A minibinder for a MIZ domain protein from Neodiprion

The surface that the binder covered was made of a short stretch of helix and the loops around it, with exposed leucines and a valine lying among several lysines. It belonged to the zinc finger MIZ domain-containing protein 2-like of Neodiprion, and the sequence used may represent just one domain of that protein.

Target sequence: MFDQLSWKESIEKLLLEGIVSKEKSMARITKILSTNTPNNRIQSEINQDTLELEVMEVELPLKCPLSLTRITIPARGCNCEHIQCFDLQSYVMLNYKVKSWKCPICNKNAGLKDLSVDEYIFEILEITTSMSDVERVVIDLTARWKIKISKPNVIDLTSEGDKDCQIIHSIVNLSLE

The starting design was a helical minibinder of 72 residues: QKEEEFSKEEIIEVFYFIKEYIKELLKKNGNSKETKQAVKFIIKQLMQIYQEYGPDSEEAKKLLNEILDLLN

Computed backbone of the complex, before any changes:
Amino acid sequence: MFDQLSWKESIEKLLLEGIVSKEKSMARITKILSTNTPNNRIQSEINQDTLELEVMEVELPLKCPLSLTRITIPARGCNCEHIQCFDLQSYVMLNYKVKSWKCPICNKNAGLKDLSVDEYIFEILEITTSMSDVERVVIDLTARWKIKISKPNVIDLTSEGDKDCQIIHSIVNLSLE
Amino acid sequence: QKEEEFSKEEIIEVFYFIKEYIKELLKKNGNSKETKQAVKFIIKQLMQIYQEYGPDSEEAKKLLNEILDLLN
């Protein structure tokens, strides 16, 4: 149904008819993360209601890998097996010219009929809109997300008078990561 | 439908569009690892167009070289 549409009209159509709901996106994320667990997490959960195996997390960039700008409308192709999105407008505008329709993340086919807008990631982008220093979030196996603290950059705090003591603690922490 | 062919004018327009796109990426983002990856992906798409439609065009060849020079 995208024949004869301008790129703007195609984006409008996707926003009206091509949204993957938050619930579906979260279920997809959980499935992807569970499949990539290296330690057979499902096996070790028998009789355990403690979530001791919730260490598996993935980072999600909020910048489009094609335009290198923050994603405005997060999109993905139906053939993609990753959580990461690209910016819908950037992708569609490029491919109206280039006509290749390949995902910039996994290189699989992602034509207009294959695209969808991810409502879960859209919500993350909306919540973090005013946080220009947030470039990534972390998503866990239950599809909960949190802001990634950019860096444990506590070096400025060591300018206090007890520098020797704090230098030793910093070195130990650094060597363990 | 069968493949939608690029006319000679369309190929030139695409190459100009890509040249400006890459210039803007480099201007805004510098030559970071992320920028290099984005540019490499875009050039890969452009090379497929060039190989299929562009070798008969001296203007497309000149534009391709100008695009590649942006990486130097």

Every structure and every change in binding described here came from computation, and none was observed in an experiment.

At the outset, the binder's first helix laid F17, I18 and Y21 against the target's helical residues L94, K97 and V98. Its second helix set F41 among target loop residues L66, K102, C103 and P104, while L25, N29, T35 and A38 gathered around the target's L68. Each mutant was made from, and compared with, the best design so far, which I will call the parent.

The first mutant paired E34->D with Q45->L, both in the second helix, and was predicted to boost binding. E34 had only grazed the target's L68, whereas the shorter aspartate formed a salt bridge with K63. Q45 had hydrogen-bonded to the target's S100; leucine gave up that bond but packed against both S100 and V98. Near the binder's N-terminus, E5 gained a backbone hydrogen bond to target K99, and F6 reached V98. The charge pairing and the added nonpolar contact could each have helped, and their shares could not be separated. This mutant became the parent.

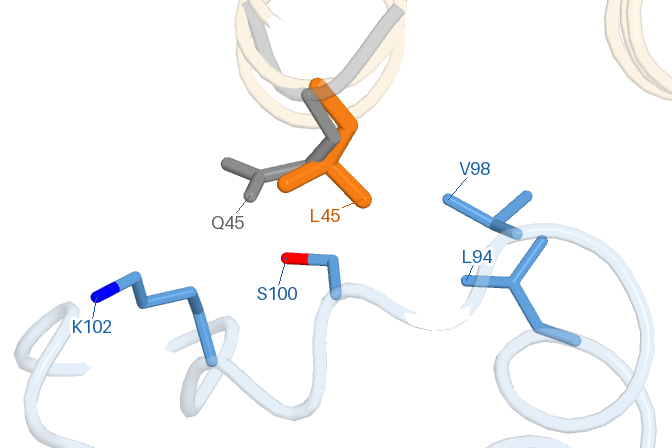
Q45->L near target L94, V98, S100 and K102, with the old binder laid onto the new pose; in the close-ups the old side chain is gray, the new one orange and the target's residues blue. Each close-up shows one of several predicted models, with close polar atoms joined by dashes; only those that persist from model to model count as bonds in the text.

E3->R, in the N-terminal loop, was predicted to be neutral. The glutamate had no lasting contact with the target, and arginine merely brushed K99. The new contacts of binder E5 and F6 disappeared, suggesting that neither was essential. The parent stayed.

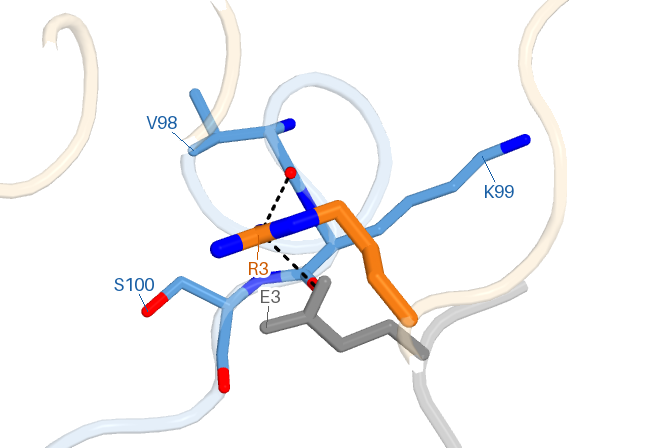
E3->R beside target V98, K99 and S100.

With F17->V, in the first helix, the modelled interface deteriorated sharply. Phenylalanine had packed on the target's L94 and K97, but valine reached only K97. The binder shifted, and its F6 and L45 both lost hold of V98. A small, branched side chain probably could not replace the broad face of the ring, and the mutation was dropped.

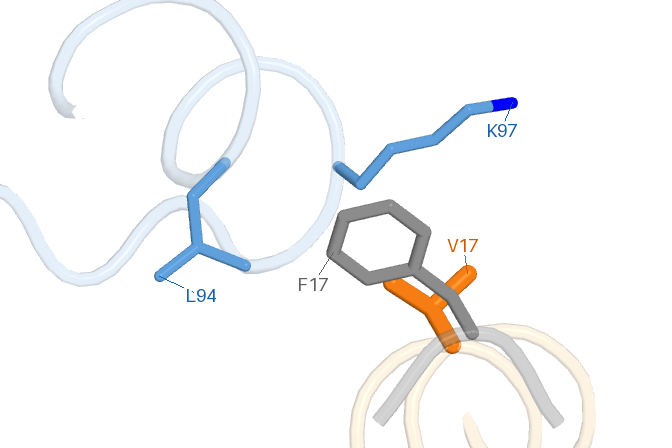
F17->V with target L94 and K97.

L71->W, in the third helix, was predicted to diminish binding and was also discarded. Neither leucine nor tryptophan made steady contact with the target, so the contacts did not explain the loss.

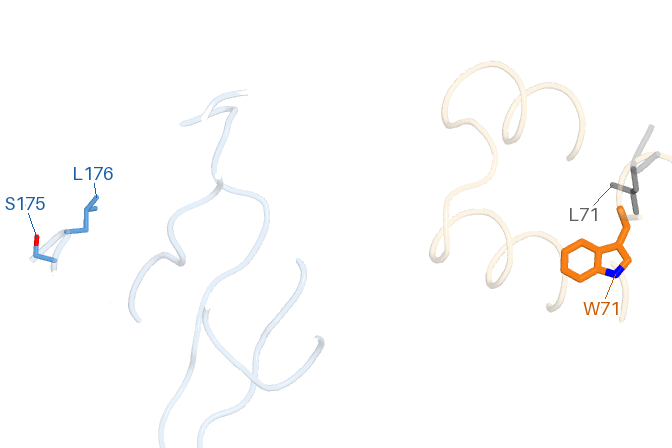
L71->W with target S175 and L176.

Next came L45->I, and the modelled interface improved. Isoleucine packed on the same target residues as leucine, V98 and S100, while the binder's nearby I42 moved from L66 to L94. The two side chains are equal in size, but isoleucine branches closer to the backbone, and that shape may have fitted this spot more snugly. The I45 mutant took over as parent.

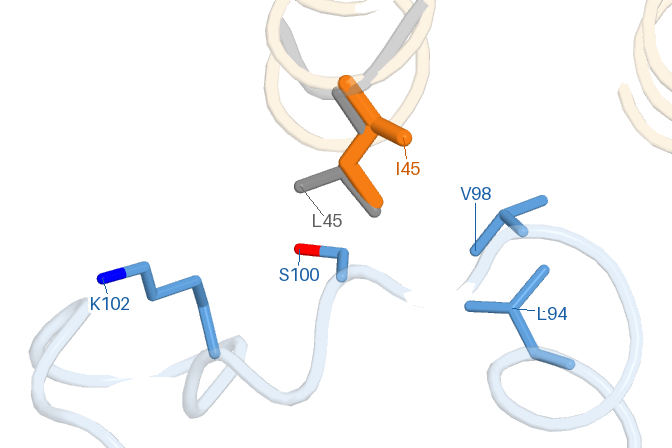
L45->I among target L94, V98, S100 and K102.

K28->R, in the first helix, left predicted binding about where it was. Lysine had made no steady contact; arginine, in a shifted pose, formed a salt bridge with the target's D164. Exposed charge pairs compete with water and often yield little, which may have been the case here. It was not kept.

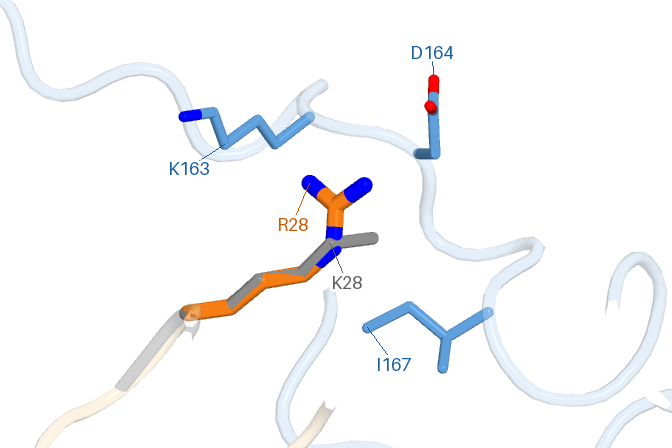
K28->R near target K163, D164 and I167, with the old binder laid onto the new pose.

For F17->Y, the prediction was neutral. In this parent, F17 touched the target's L94, K97 and V98. Tyrosine retained the first two, and a salt bridge between binder E13 and target K97 was lost. Set beside the valine result, this suggested that an aromatic ring mattered and that an added hydroxyl was tolerated. The parent was unchanged.

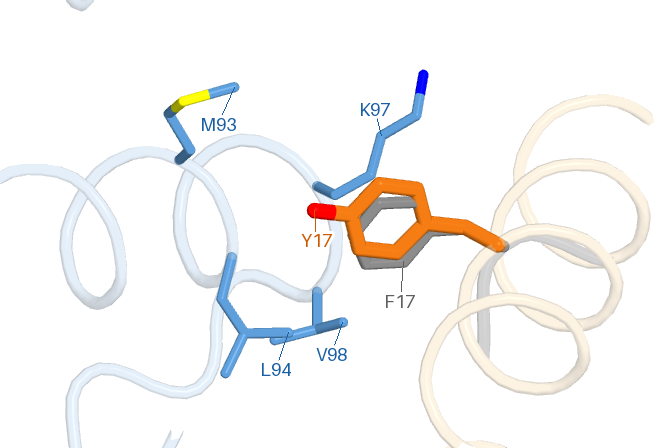
F17->Y with target M93, L94, K97 and V98.

The combination of E13->F, Y21->P, A38->E and I45->E was predicted to be strongly deleterious. The mutant could not be placed on the target with confidence, so its contacts were unknown. In the parent, E13 had paired with target K97, Y21 had packed on L94 and hydrogen-bonded to the backbone of L66, A38 had touched L68, and I45 had rested on V98 and S100. Proline tends to break a helix, and both glutamates put charge where nonpolar side chains had packed. Any of these might have done the damage, and all four mutations were abandoned.

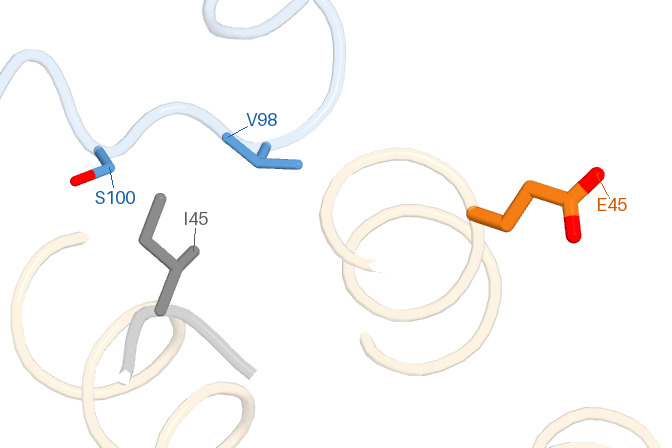
I45->E near target V98 and S100, with the mutant laid onto the parent's pose.

K2->F together with F17->Y made no appreciable difference to predicted binding. Where K2 had been free of the target, phenylalanine packed on K99 and S100, and Y17 again held L94 and K97 without V98. The pose shifted and binder I42 left L94. The extra contact at the tip of the chain brought no net gain, and the parent remained.

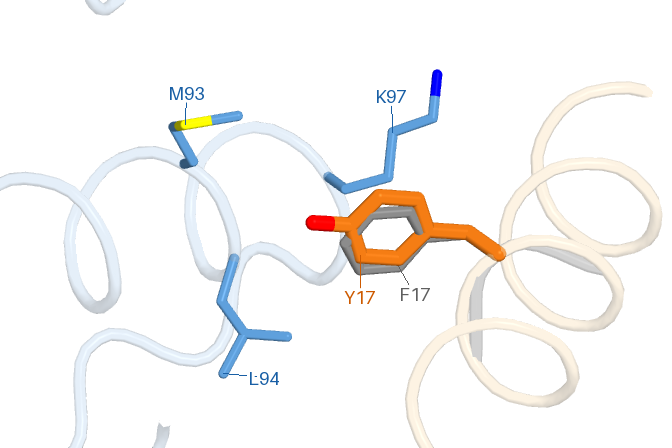
F17->Y near target M93, L94 and K97, with the old binder laid onto the new pose.

L25->M with F41->L was predicted to diminish binding greatly. Methionine preserved the contacts of L25 with target S67 and L68. At position 41, however, phenylalanine had spanned L66, K102, C103 and P104, and leucine touched only P104. As the binder moved, its I49 gained V98 and its F17 lost it. The missing ring was the likelier cause, though it was not tested alone. Neither mutation was retained.

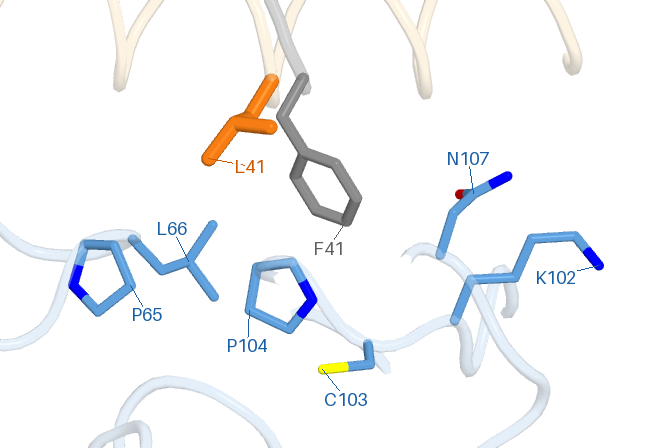
F41->L among target P65, L66, K102, C103, P104 and N107.

Y21->T, on its own, made the modelled interface deteriorate severely. Tyrosine had both packed on the target's L94 and hydrogen-bonded to the L66 backbone, while threonine made no steady contact. The pose changed, binder E13 lost K97, and I42 slid from L94 back to L66. Threonine also carries a hydroxyl, but presumably lacked the reach to connect the target's helix and loop. Tyrosine stayed.

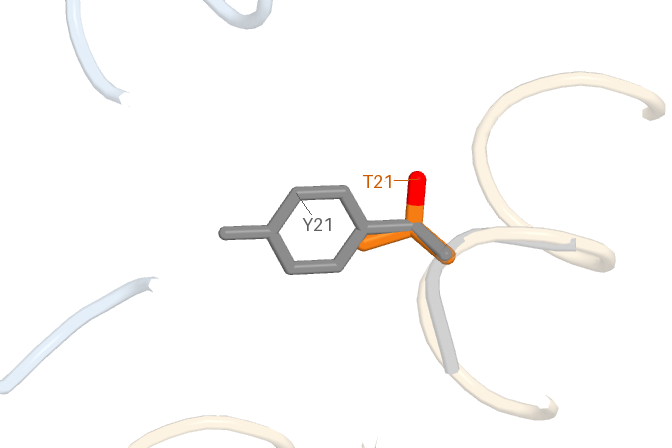
Y21->T, with the old binder laid onto the new pose and no target residue close enough to be drawn.

A mutant carrying E4->D, E5->D, N29->Q and F41->L was predicted to be highly deleterious. D4 picked up a contact with target K99, and D5 skimmed it as E5 had. N29 had packed on L68, but glutamine only grazed L68 and K63. Once more the pose shifted, and L41 kept just P104 of the ring's partners. Two heavy losses sharing F41->L strengthened the suspicion that this site needed the larger side chain. The mutant was set aside.

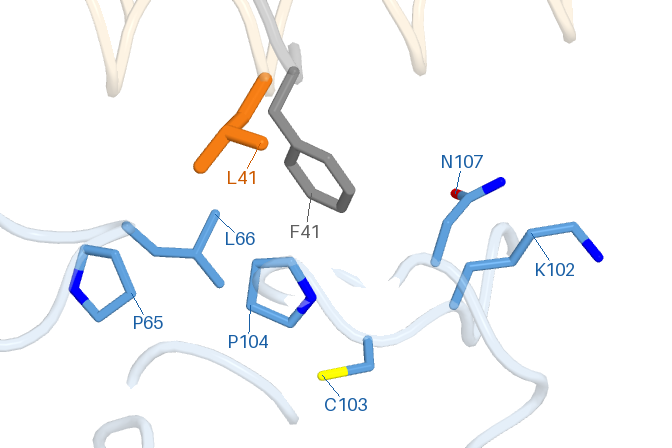
F41->L with target P65, L66, K102, C103, P104 and N107.

When E4->Y was combined with F17->I, predicted binding diminished markedly. Y4 packed on target K99, which E4 had not steadily touched, but I17 kept only K97, losing L94 and V98. The binder shifted and its I42 traded L94 for L66. The resemblance to the valine mutant pointed to position 17, and the parent was kept.

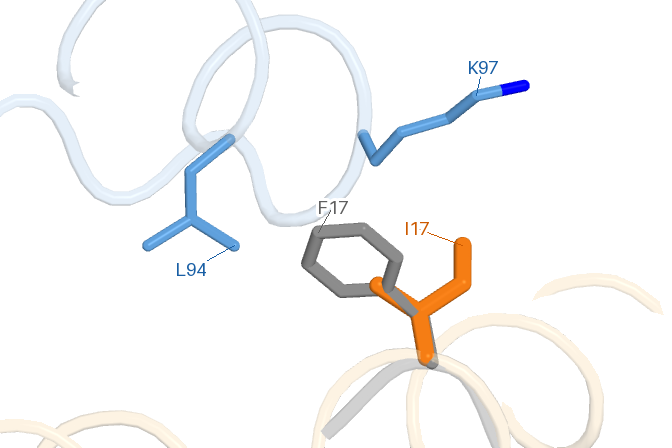
F17->I near target L94 and K97, with the old binder laid onto the new pose.

E4->Y, F17->Y, Q48->E and I49->L together were predicted to be beneficial. Y4 again packed on target K99. In the second helix, E48 stayed clear of the target as Q48 had, and L49, like I49, only brushed V98. The pose shifted, binder E13 lost its salt bridge, and Y17 packed on K97 alone. Valine and isoleucine had also been left with only K97, so ring shape seemed to matter more at position 17 than touching L94. Y4 lying against the lysine's hydrocarbon chain, or added negative charge near a lysine-rich surface, might have helped, but no single mutation could be credited. All four passed into the new parent.

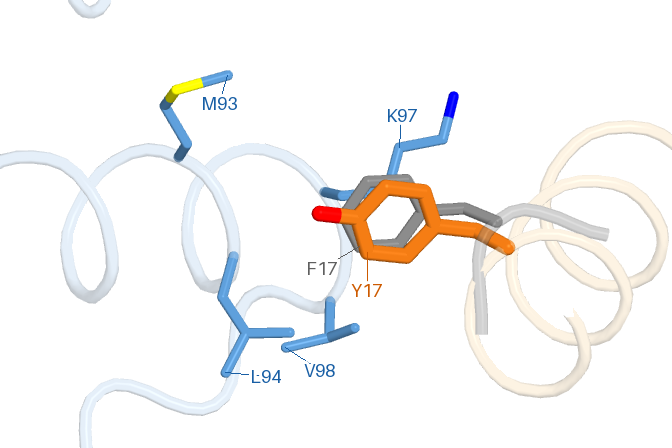
F17->Y beside target M93, L94, K97 and V98.

On that background, K2->F was predicted to be neutral. Phenylalanine again replaced a lysine without steady contacts and settled on target K99 and S100, with a shift in pose. A probably flexible chain end may gain little from such packing, and the mutation was not adopted.

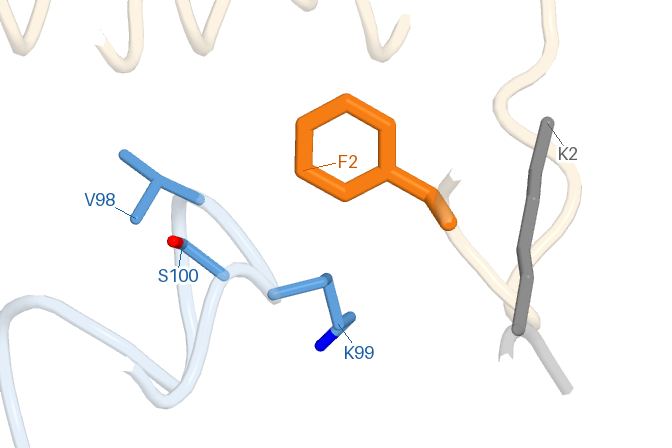
K2->F beside target V98, K99 and S100.

The best design overall therefore carried E4->Y, F17->Y, E34->D, Q45->I, Q48->E and I49->L. It was predicted to bind far better than the starting design, and its interface was modelled with confidence.

Final sequence: QKEYEFSKEEIIEVFYYIKEYIKELLKKNGNSKDTKQAVKFIIKILMELYQEYGPDSEEAKKLLNEILDLLN

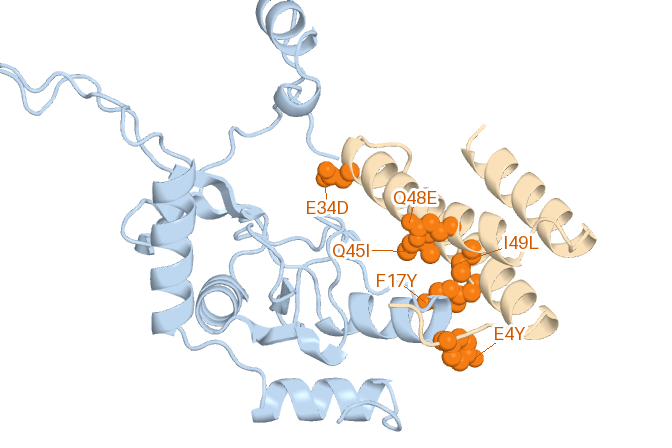
The whole final complex, with the target pale blue, the binder pale orange and the side chains that differ from the start as orange spheres.

What the predictions favored against this target was an interface built on three aromatic binder residues: phenylalanine or tyrosine at 17 against target K97, tyrosine at 21 linking L94 to the L66 backbone, and, on less direct evidence, phenylalanine at 41 between L66 and the K102 to P104 loop. They favored a nonpolar side chain at 45, over V98 and S100, with isoleucine ahead of leucine. Binder F6, V14 and I18 also covered V98, I42 met L94, and L25, N29, T35 and A38 surrounded L68. An aspartate at 34 facing K63 and a tyrosine at 4 on K99 accompanied gains, though neither was tested alone. Extra contacts from positions 2, 3 and 28 offered no predicted benefit. The changes to avoid were smaller, nonaromatic residues at 17, 21 and probably 41, tryptophan at 71 and, more tentatively, proline in the first helix or charge at the packed positions 38 and 45.